# Designing an antibody Fv against a Neisseriaceae dioxygenase

Our target is a dioxygenase from Neisseriaceae.

Target sequence: MNELLEVIKTESVGTVEETLDFFLYECSLDEAPTIEEVKLWRDELDKRGGKFIRLSAICQKWLDEEIQ

Starting Fv, numbered sequentially along each chain: VH: QVQLQHSGGGLEQPGGSLRISCAASGFTGPPLAASWVRQAPGKGLQWVSTIFILLPRSHYADSVRGRFTVSRDTSKNMVYLQMNSLRVEDTALYYCVKRGSRPYFWGQGTLVTVSS VL: DIQMTQSPATLSVSPGETVTLSCRASQSIGKHLAWYRHKAGQAPMILVSGASNRMSGAPARFSGSGYGTEFTLTITSLQSEDFAVYYCLQWRNYPYTFGQGTKVEVK

The two are predicted to dock like this:
Amino acid sequence: MNELLEVIKTESVGTVEETLDFFLYECSLDEAPTIEEVKLWRDELDKRGGKFIRLSAICQKWLDEEIQ
Amino acid sequence: QVQLQHSGGGLEQPGGSLRISCAASGFTGPPLAASWVRQAPGKGLQWVSTIFILLPRSHYADSVRGRFTVSRDTSKNMVYLQMNSLRVEDTALYYCVKRGSRPYFWGQGTLVTVSS
Amino acid sequence: DIQMTQSPATLSVSPGETVTLSCRASQSIGKHLAWYRHKAGQAPMILVSGASNRMSGAPARFSGSGYGTEFTLTITSLQSEDFAVYYCLQWRNYPYTFGQGTKVEVK
């Protein structure tokens, strides 16, 4: 899962969006990220800013669902 | 458009080896995963293996674990299935399946026959 | 392993009819369920994923429903290309498993 953090930090907004969609909602639960991993992704996307803020919100929505 | 082309099938003896492959073209988004699914004669579909593209991580059905190895050459957009210690029950049409968020794409399959 | 059981094994129906196919999981899979149509000599075609999300390219006559352990695929107004074998697939946990298939054949 640390390889995904590098994708989050460095790839284009389109690539990151497809990666989030797959790993948060489409892959098997055996591949699902942990809450702590998604918190790291959200924080990195906030650091990137701009177009990535919407993607950070996707992470936050998922976190709200999983924590509740 | 998106195409998955198979190669490498054929006839082998029990205990033998084959390598089958799947070339992908026409994808515009990042590839996320590829799977192999097979269908033995007169049988239903069976998942065989999955490989993740961004994470070199692989998963296998119990019936093939230790005998089959899935791999990828990212520079050529190729996915491979190395099949060792072949058994008669491995006889099947093997499909390559490209997986991402959407859509799923299937190749036309390659036939592997294992008989003595 | 999660077992997927499809019913009926075979349906004999006429073109234009509406049919419902069933798929049952041995434990909850949430909505991690896909439906495929498989005609002989062709690659399987995904119709529905996420239990109820019809895929682009799948005809509007296909609809899926269900959650947990019980799932259905409904085909309204059967067309000639719909006489085929249908599979459900769970992808919640490895190993991914297919149901044994339902054959829809002309009466």
């Amino acid at each position: 899962m640390n390889e995904l953090l590098e994708v989050i930090k460095t790839e284009s907004v389109g690539t990151v969006e497809e990666t989030l969609d797959f790993f948060l909602y489409e892959c098997s639960l055996d591949e699902a990220p942990t809450i702590e991993e998604v918190k790291l992704w959200r924080d990195e996307l906030d650091k990137r800013g701009g177009k990535f803020i919407r993607l950070s919100a996707i992470c936050q929505k998922w976190l709200d669902e999983e924590i509740q | 458009q998106v195409q998955l082309q198979h190669s490498g099938g054929g006839l082998e003896q029990p205990g033998g080896s084959l390598r089958i492959s799947c070339a992908a073209s026409g994808f515009t988004g990042p590839p996320l995963a590829a799977s192999w699914v097979r269908q033995a004669p007169g049988k239903g579909l069976q998942w065989v293996s999955t490989i993740f593209i961004l994470l070199p991580r692989s998963h296998y059905a119990d019936s093939v674990r230790g005998r089959f190895t899935v791999s990828r050459d990212t520079s050529k957009n190729m996915v491979y299935l190395q099949m060792n210690s072949l058994r008669v029950e491995d006889t099947a049409l093997y499909y390559c399946v490209k997986r991402g968020s959407r859509p799923y794409f299937w190749g036309q399959g390659t036939l592997v026959t294992v008989s003595s | 392993d999660i077992q997927m059981t499809q019913s009926p094994a075979t349906l004999s129906v006429s073109p234009g009819e509406t049919v419902t196919l069933s798929c049952r999981a041995s434990q909850s899979i949430g909505k991690h369920l896909a439906w495929y149509r498989h005609k002989a000599g062709q690659a399987p075609m995904i119709l529905v994923s996420g239990a109820s999300n019809r895929m682009s390219g799948a005809p509007a006559r296909f609809s899926g429903s269900g959650y947990g352990t019980e799932f259905t695929l409904t085909i309204t107004s059967l067309q000639s290309e719909d006489f085929a074998v249908y599979y459900c697939l769970q992808w919640r946990n490895y190993p991914y498993t297919f149901g044994q298939g339902t054959k829809v054949e002309v009466k």

Every structure and outcome here is a prediction from a structural model, plausible but untested by experiment.

## The CDR3 loops

We begin with VH R99H and VL R92K; residues without a VH or VL label belong to the target. VH Arg99 grazes Glu26, while VL Arg92 packs against Leu29 and shares a backbone hydrogen bond with it. The predicted interface is about as stable as before. The histidine meets Phe22, and the lysine keeps both Leu29 contacts, probably because neither needs arginine's tip, while adding a backbone hydrogen bond to Ser28. We keep the parent sequence, our best so far.

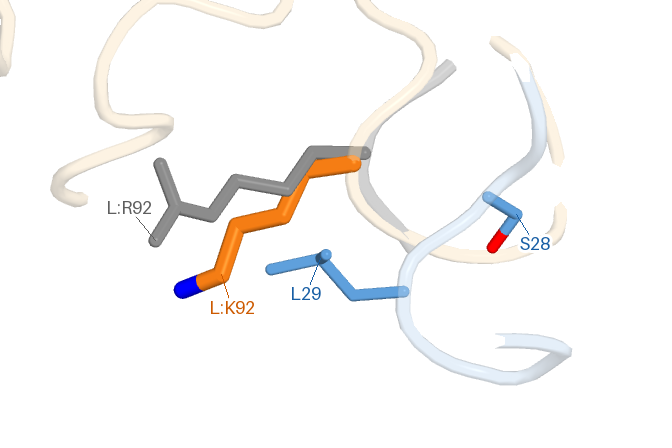
VL R92K beside Ser28 and Leu29, with the old side chain gray, the new one orange and target residues blue. The close-ups each come from a single predicted structure, whose polar contacts are dashed; the text counts only contacts that most of the models share.

VH Ser101 rests against Asp21. If the binder takes on VH S101P, its predicted engagement is preserved. Proline leans on Glu18 instead, apparently an even trade, and the parent sequence stays.

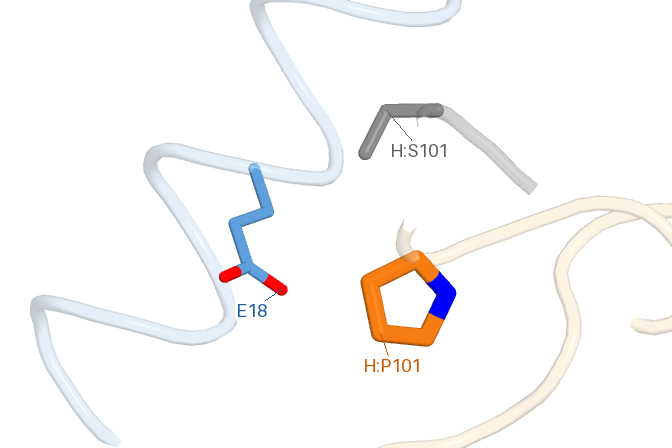
VH S101P near Glu18, with the old binder laid onto the new pose.

## Along the target's Cys27 to Glu31 stretch

Consider VH R57Q with VL Y96E, replacing a salt bridge to Glu31 and a ring against Ser28. The pair is predicted to leave binding about the same, and we don't keep it. Glutamine still packs against Glu31, perhaps compensating in part, while the glutamate finds no steady partner.

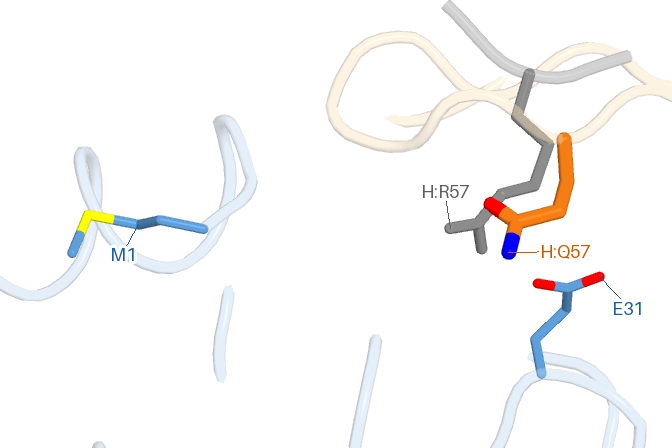
VH R57Q with Met1 and Glu31.

Next come VH L54E and R57M. VH Leu54 brushes Glu3, Val7 and Thr19, and VH Arg57 pairs with Glu31. The modelled interface is less stable, with no reliable pose. Adding negative charge while removing positive charge plausibly suits this acidic surface poorly.

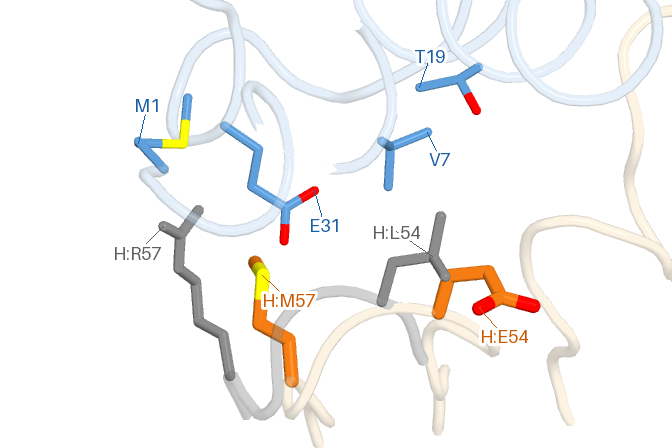
VH R57M and L54E with Met1, Val7, Thr19 and Glu31.

VL Trp91 lies against Cys27, and VL Arg92 against Leu29. With VL W91L and R92M, engagement is expected to be impaired. The model settles on no clear pose, so we can only suspect the lost ring or the lost charge.

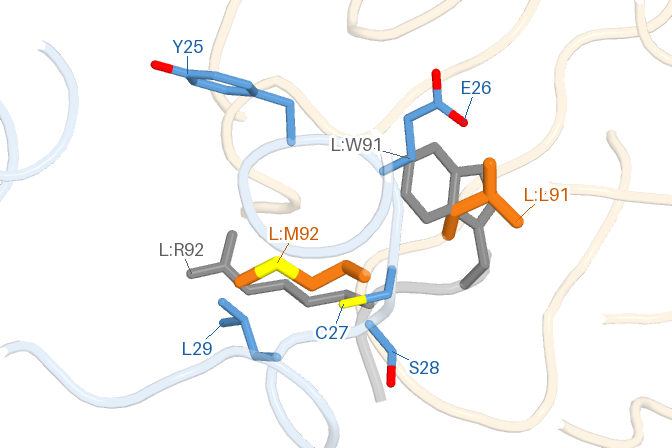
VL R92M and W91L beside the stretch from Tyr25 to Leu29.

Take VH H59F and R99G, where the histidine hydrogen-bonds to Glu31 and the arginine skims Glu26. These are predicted to worsen binding, again leaving the pose uncertain. Phenylalanine cannot make that hydrogen bond, and glycine may loosen the loop. The starting Fv remains our parent sequence.

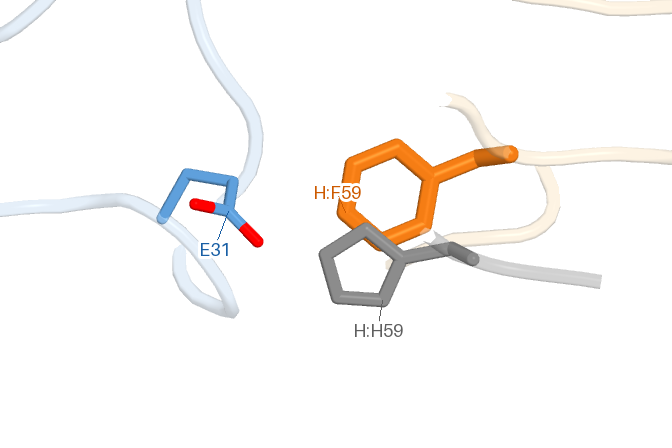
VH H59F beside Glu31.

## Around Gly14, Phe22 and Ser28

Now we try VH G29F and A33L, two CDR1 positions with no steady target contact. The predicted interface is far more stable. The phenylalanine covers Gly14 and the leucine meets Phe22; VH Arg99 also reaches Phe22, and VL Trp91 reaches Ser28. Larger nonpolar side chains probably fill empty space, though we cannot divide the credit. This becomes the parent sequence.

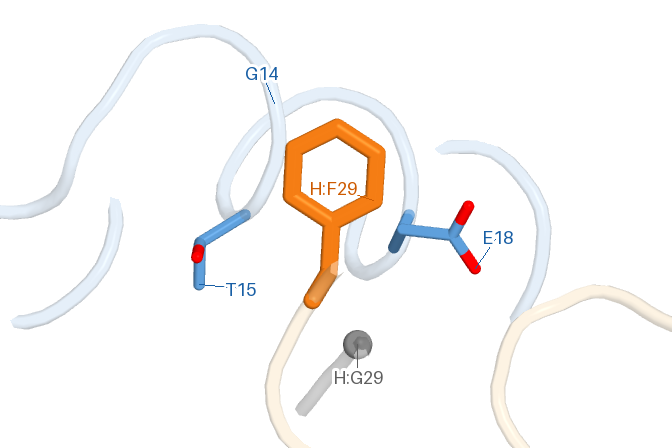
VH G29F with Gly14, Thr15 and Glu18.

VH Phe52 packs against Phe22, Phe23 and Glu31, and VH Arg99 now against Phe22. If we introduce VH F52W and R99N, engagement will likely be impaired. Tryptophan keeps all three partners, but asparagine hardly reaches Phe22, and VH Leu55 loses Phe23. The larger ring may crowd its neighbor.

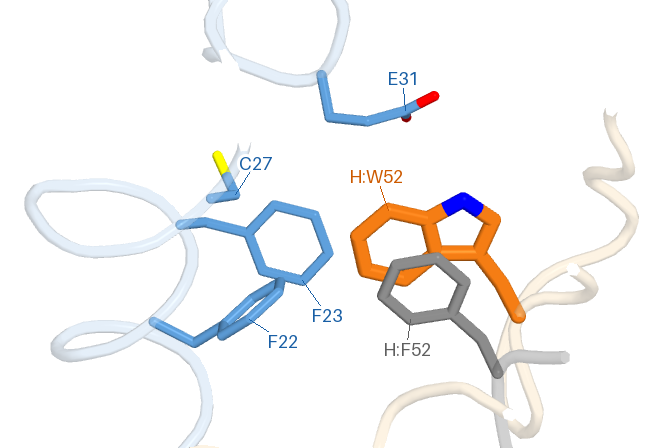
VH F52W with Phe22, Phe23, Cys27 and Glu31.

Consider VL H32V and Y96N. In this parent sequence, the histidine hydrogen-bonds to the Cys27 backbone and the tyrosine rests on Ser28. Predicted binding is much worse. Neither replacement holds a contact, and VL Trp91 and VL Asn93 lose packing against Ser28 and Asp30. Shortening both side chains probably undercuts this whole edge.

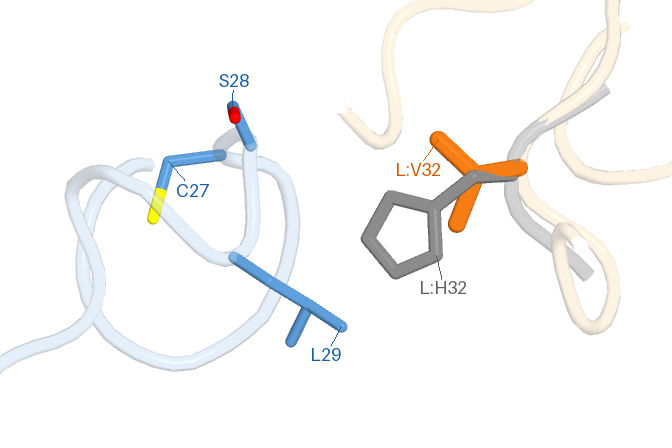
VL H32V with Cys27, Ser28 and Leu29.

The next design combines VH L33D and L55F. VH Leu33 touches Phe22, while VH Leu55 sits against Glu3, Leu4 and Phe23. The modelled interface is about as stable as before. Aspartate only grazes Phe22, and phenylalanine keeps all three contacts. VH Leu33 may therefore be dispensable, or the substitutions may offset each other. We keep the parent sequence.

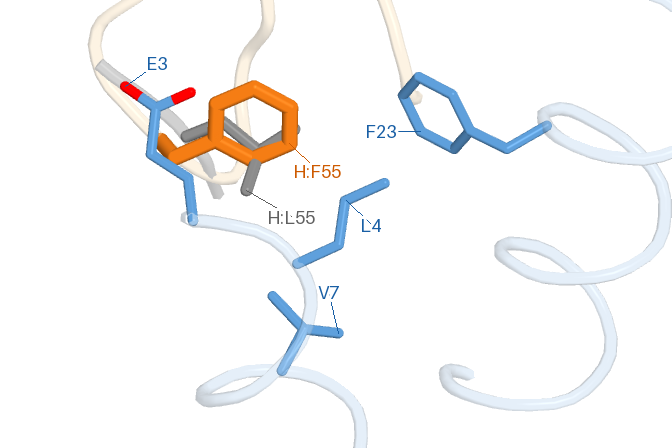
VH L55F with Glu3, Leu4, Val7 and Phe23.

## The VH CDR2 loop

VH R57S on its own changes the residue that forms the salt bridge to Glu31. Engagement is expected to be severely impaired. Serine makes no steady contact. Since glutamine was tolerated in an earlier, paired design, reach and shape may matter here as well as charge.

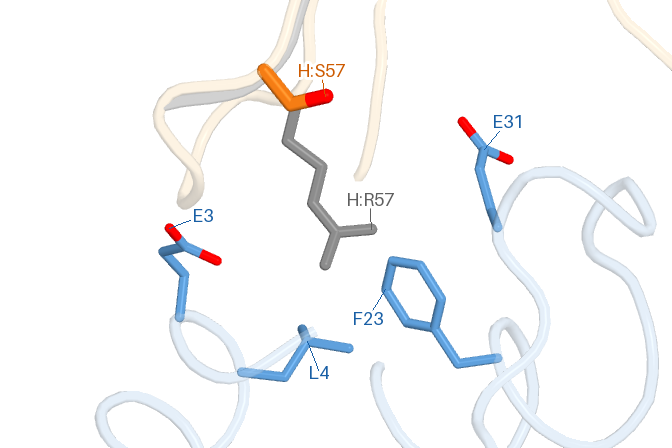
VH R57S with Glu3, Leu4, Phe23 and Glu31.

Consider VH L54G, at a leucine that only brushes Val7, Glu11 and Thr15. It is predicted to worsen binding. Glycine touches nothing steadily, so either those light contacts count or the loop becomes too flexible.

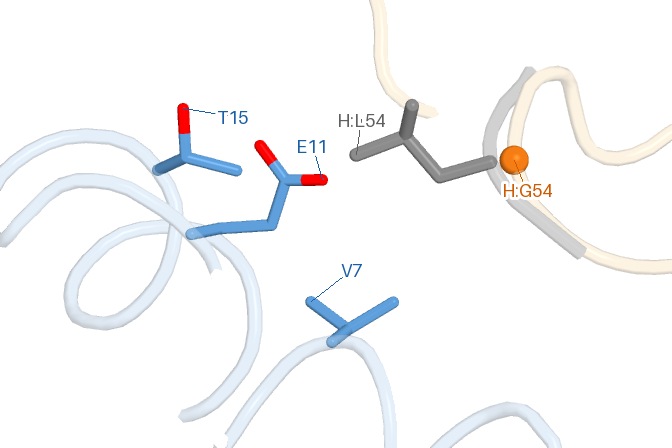
VH L54G with Val7, Glu11 and Thr15.

At those same two sites, with their light contacts and Glu31 salt bridge, we try VH L54I and R57K. The computed interface is less stable. Isoleucine picks up Leu4, but lysine scarcely reaches Glu31. Positive charge alone seems not to replace arginine's long, forked tip, though the isoleucine may share the blame.

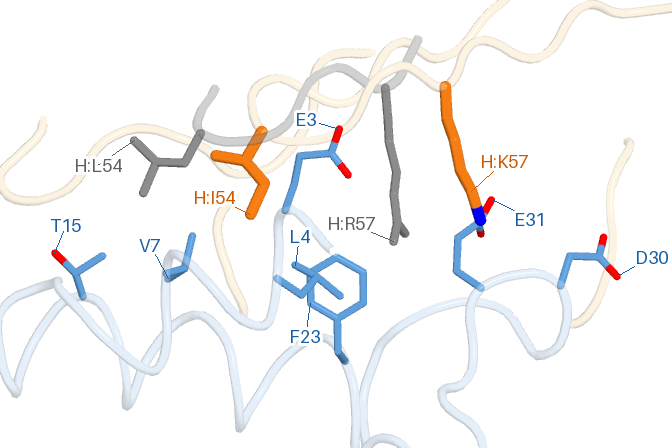
VH R57K and L54I with nearby residues including Leu4 and Glu31.

VH L55W and R57N alter the leucine on Glu3, Leu4 and Phe23, and the arginine paired with Glu31. Engagement will likely be impaired. Tryptophan exchanges Phe23 for Met1, and asparagine makes only glancing contact with Glu31. One may be too bulky and the other too short. None of these designs displaces the parent sequence.

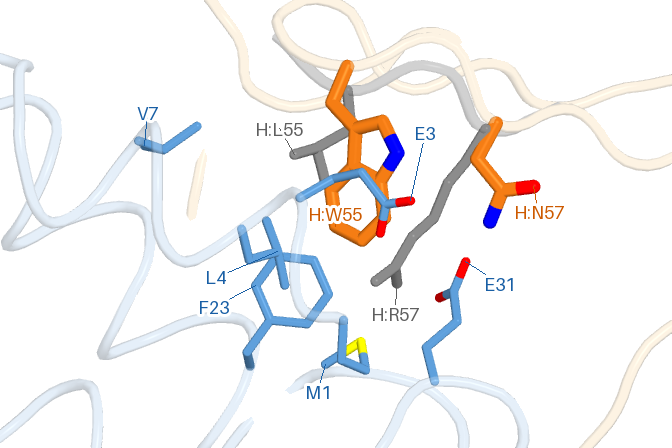
VH L55W and R57N with nearby residues including Met1, Phe23 and Glu31.

## The CDR1 and CDR3 loops of both chains

Take VL W91L and N93H. The tryptophan hydrogen-bonds to the Glu26 backbone and packs against Ser28; the asparagine hydrogen-bonds to Asp30. Predicted binding is worse. Histidine preserves the Asp30 contacts, but leucine only skims Cys27, Ser28 and Leu29, making it the likelier cause. VH Ser101 also loses its hydrogen bonds to Glu18, and new salt bridges from VH Arg99 to Glu18 and Asp21 don't make up the difference.

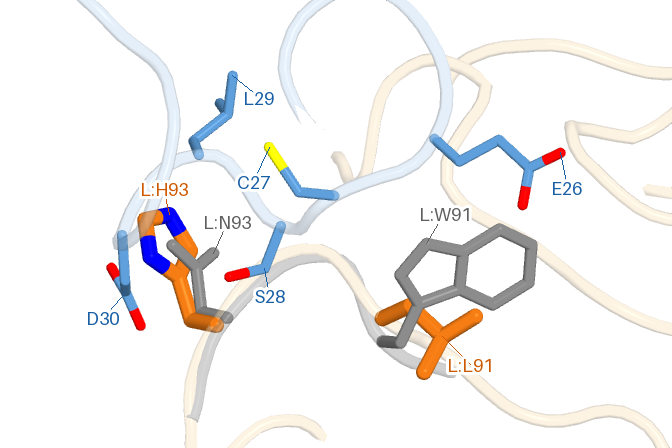
VL N93H and W91L beside the stretch from Glu26 to Asp30.

VH Leu32 lies against Thr19 and Phe22, and VH Pro56 against Glu3. After VH L32R and P56D, the predicted interface is far less stable, with no dependable pose. Arginine may intrude on nonpolar packing, and aspartate may be repelled by Glu3. We keep neither.

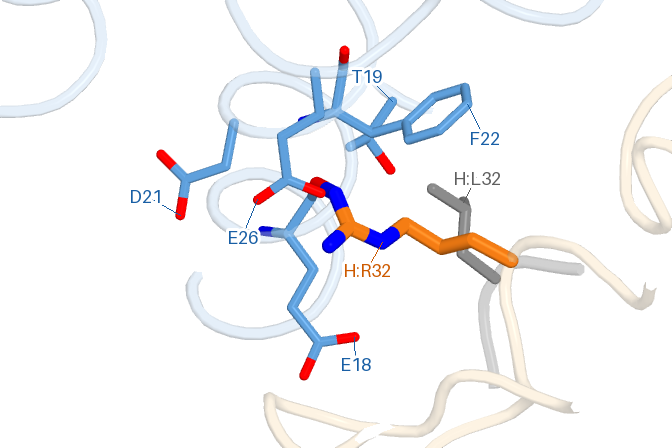
VH L32R with Glu18, Thr19, Asp21, Phe22 and Glu26.

VH Phe29 covers Gly14, and VL His32 hydrogen-bonds to the Cys27 backbone. If the binder takes on VH F29M and VL H32Y, its engagement will likely be enhanced. Methionine spans Gly14 and Glu18, tyrosine packs against Leu29, and VH Ser101 gains contacts with Phe22. The broader packing apparently outweighs a few lost hydrogen bonds, and the pair enters the parent sequence together.

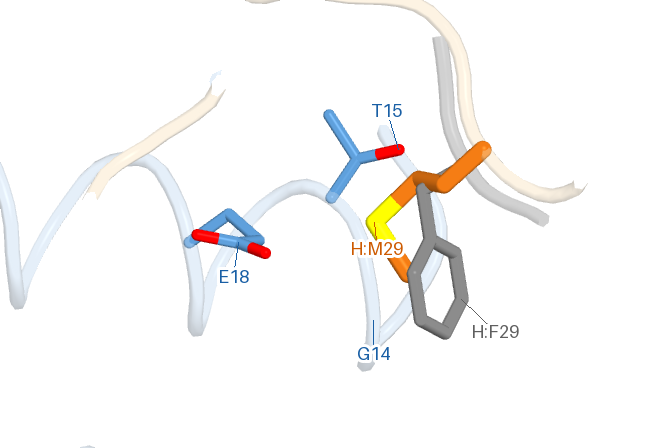
VH F29M with Gly14, Thr15 and Glu18.

Consider VH P103K, at a CDR3 proline that just brushes Glu18. It is predicted to improve binding, and we keep it. Lysine has no steady partner, so direct contacts don't explain the gain; general attraction to the acidic target or a freer loop might.

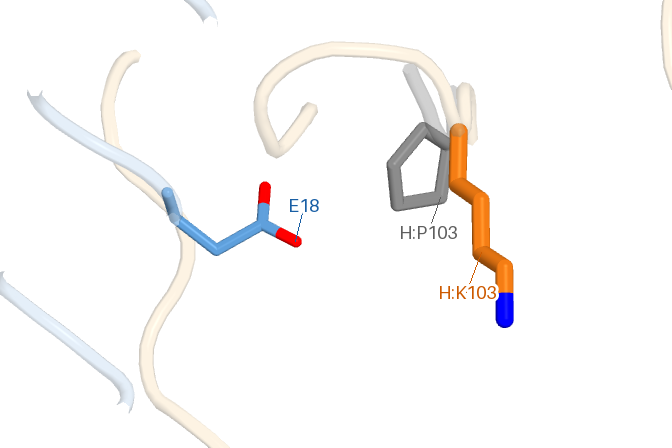
VH P103K near Glu18.

## What this target wants from a binder

That design is the best overall. It carries VH G29M, A33L and P103K with VL H32Y, and is predicted to bind far better than the starting Fv, in a confidently modelled pose.

Final Fv: VH: QVQLQHSGGGLEQPGGSLRISCAASGFTMPPLLASWVRQAPGKGLQWVSTIFILLPRSHYADSVRGRFTVSRDTSKNMVYLQMNSLRVEDTALYYCVKRGSRKYFWGQGTLVTVSS VL: DIQMTQSPATLSVSPGETVTLSCRASQSIGKYLAWYRHKAGQAPMILVSGASNRMSGAPARFSGSGYGTEFTLTITSLQSEDFAVYYCLQWRNYPYTFGQGTKVEVK

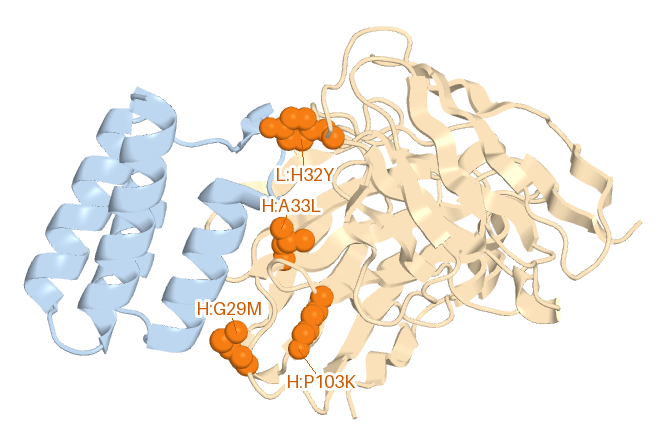
The final complex, with the target pale blue, the binder pale orange and side chains that differ from the start as orange spheres.

The predictions favor nonpolar cover for the target's helical face. VH Leu32, Leu33 and Phe52 gather around Phe22, VH Leu55 meets Leu4 and Phe23, and VH Met29 reaches Gly14 and Glu18. VH 54 is best left as leucine.

For the acidic residues, they favor long positive side chains and hydrogen-bond donors. In the final model VH Arg57 bridges Glu3 and Glu31, and VH Arg102 bridges Asp21 and Glu26. VH His59 bonds to Glu31, VH Ser101 to Asp21, and VL Asn93 to Asp30. Along the stretch from Glu26 to Glu31, they favor aromatic rings at VL 32, 91 and 94, with backbone hydrogen bonds from VL 92 and 94.

Above all, the predictions argue against serine at VH 57 and glycine at VH 54. More tentatively, because these came in pairs, they discourage tryptophan at VH 52 or 55, leucine at VL 91, shrinking VL 32 and 96 together, arginine at VH 32, and acidic side chains at VH 54 or 56.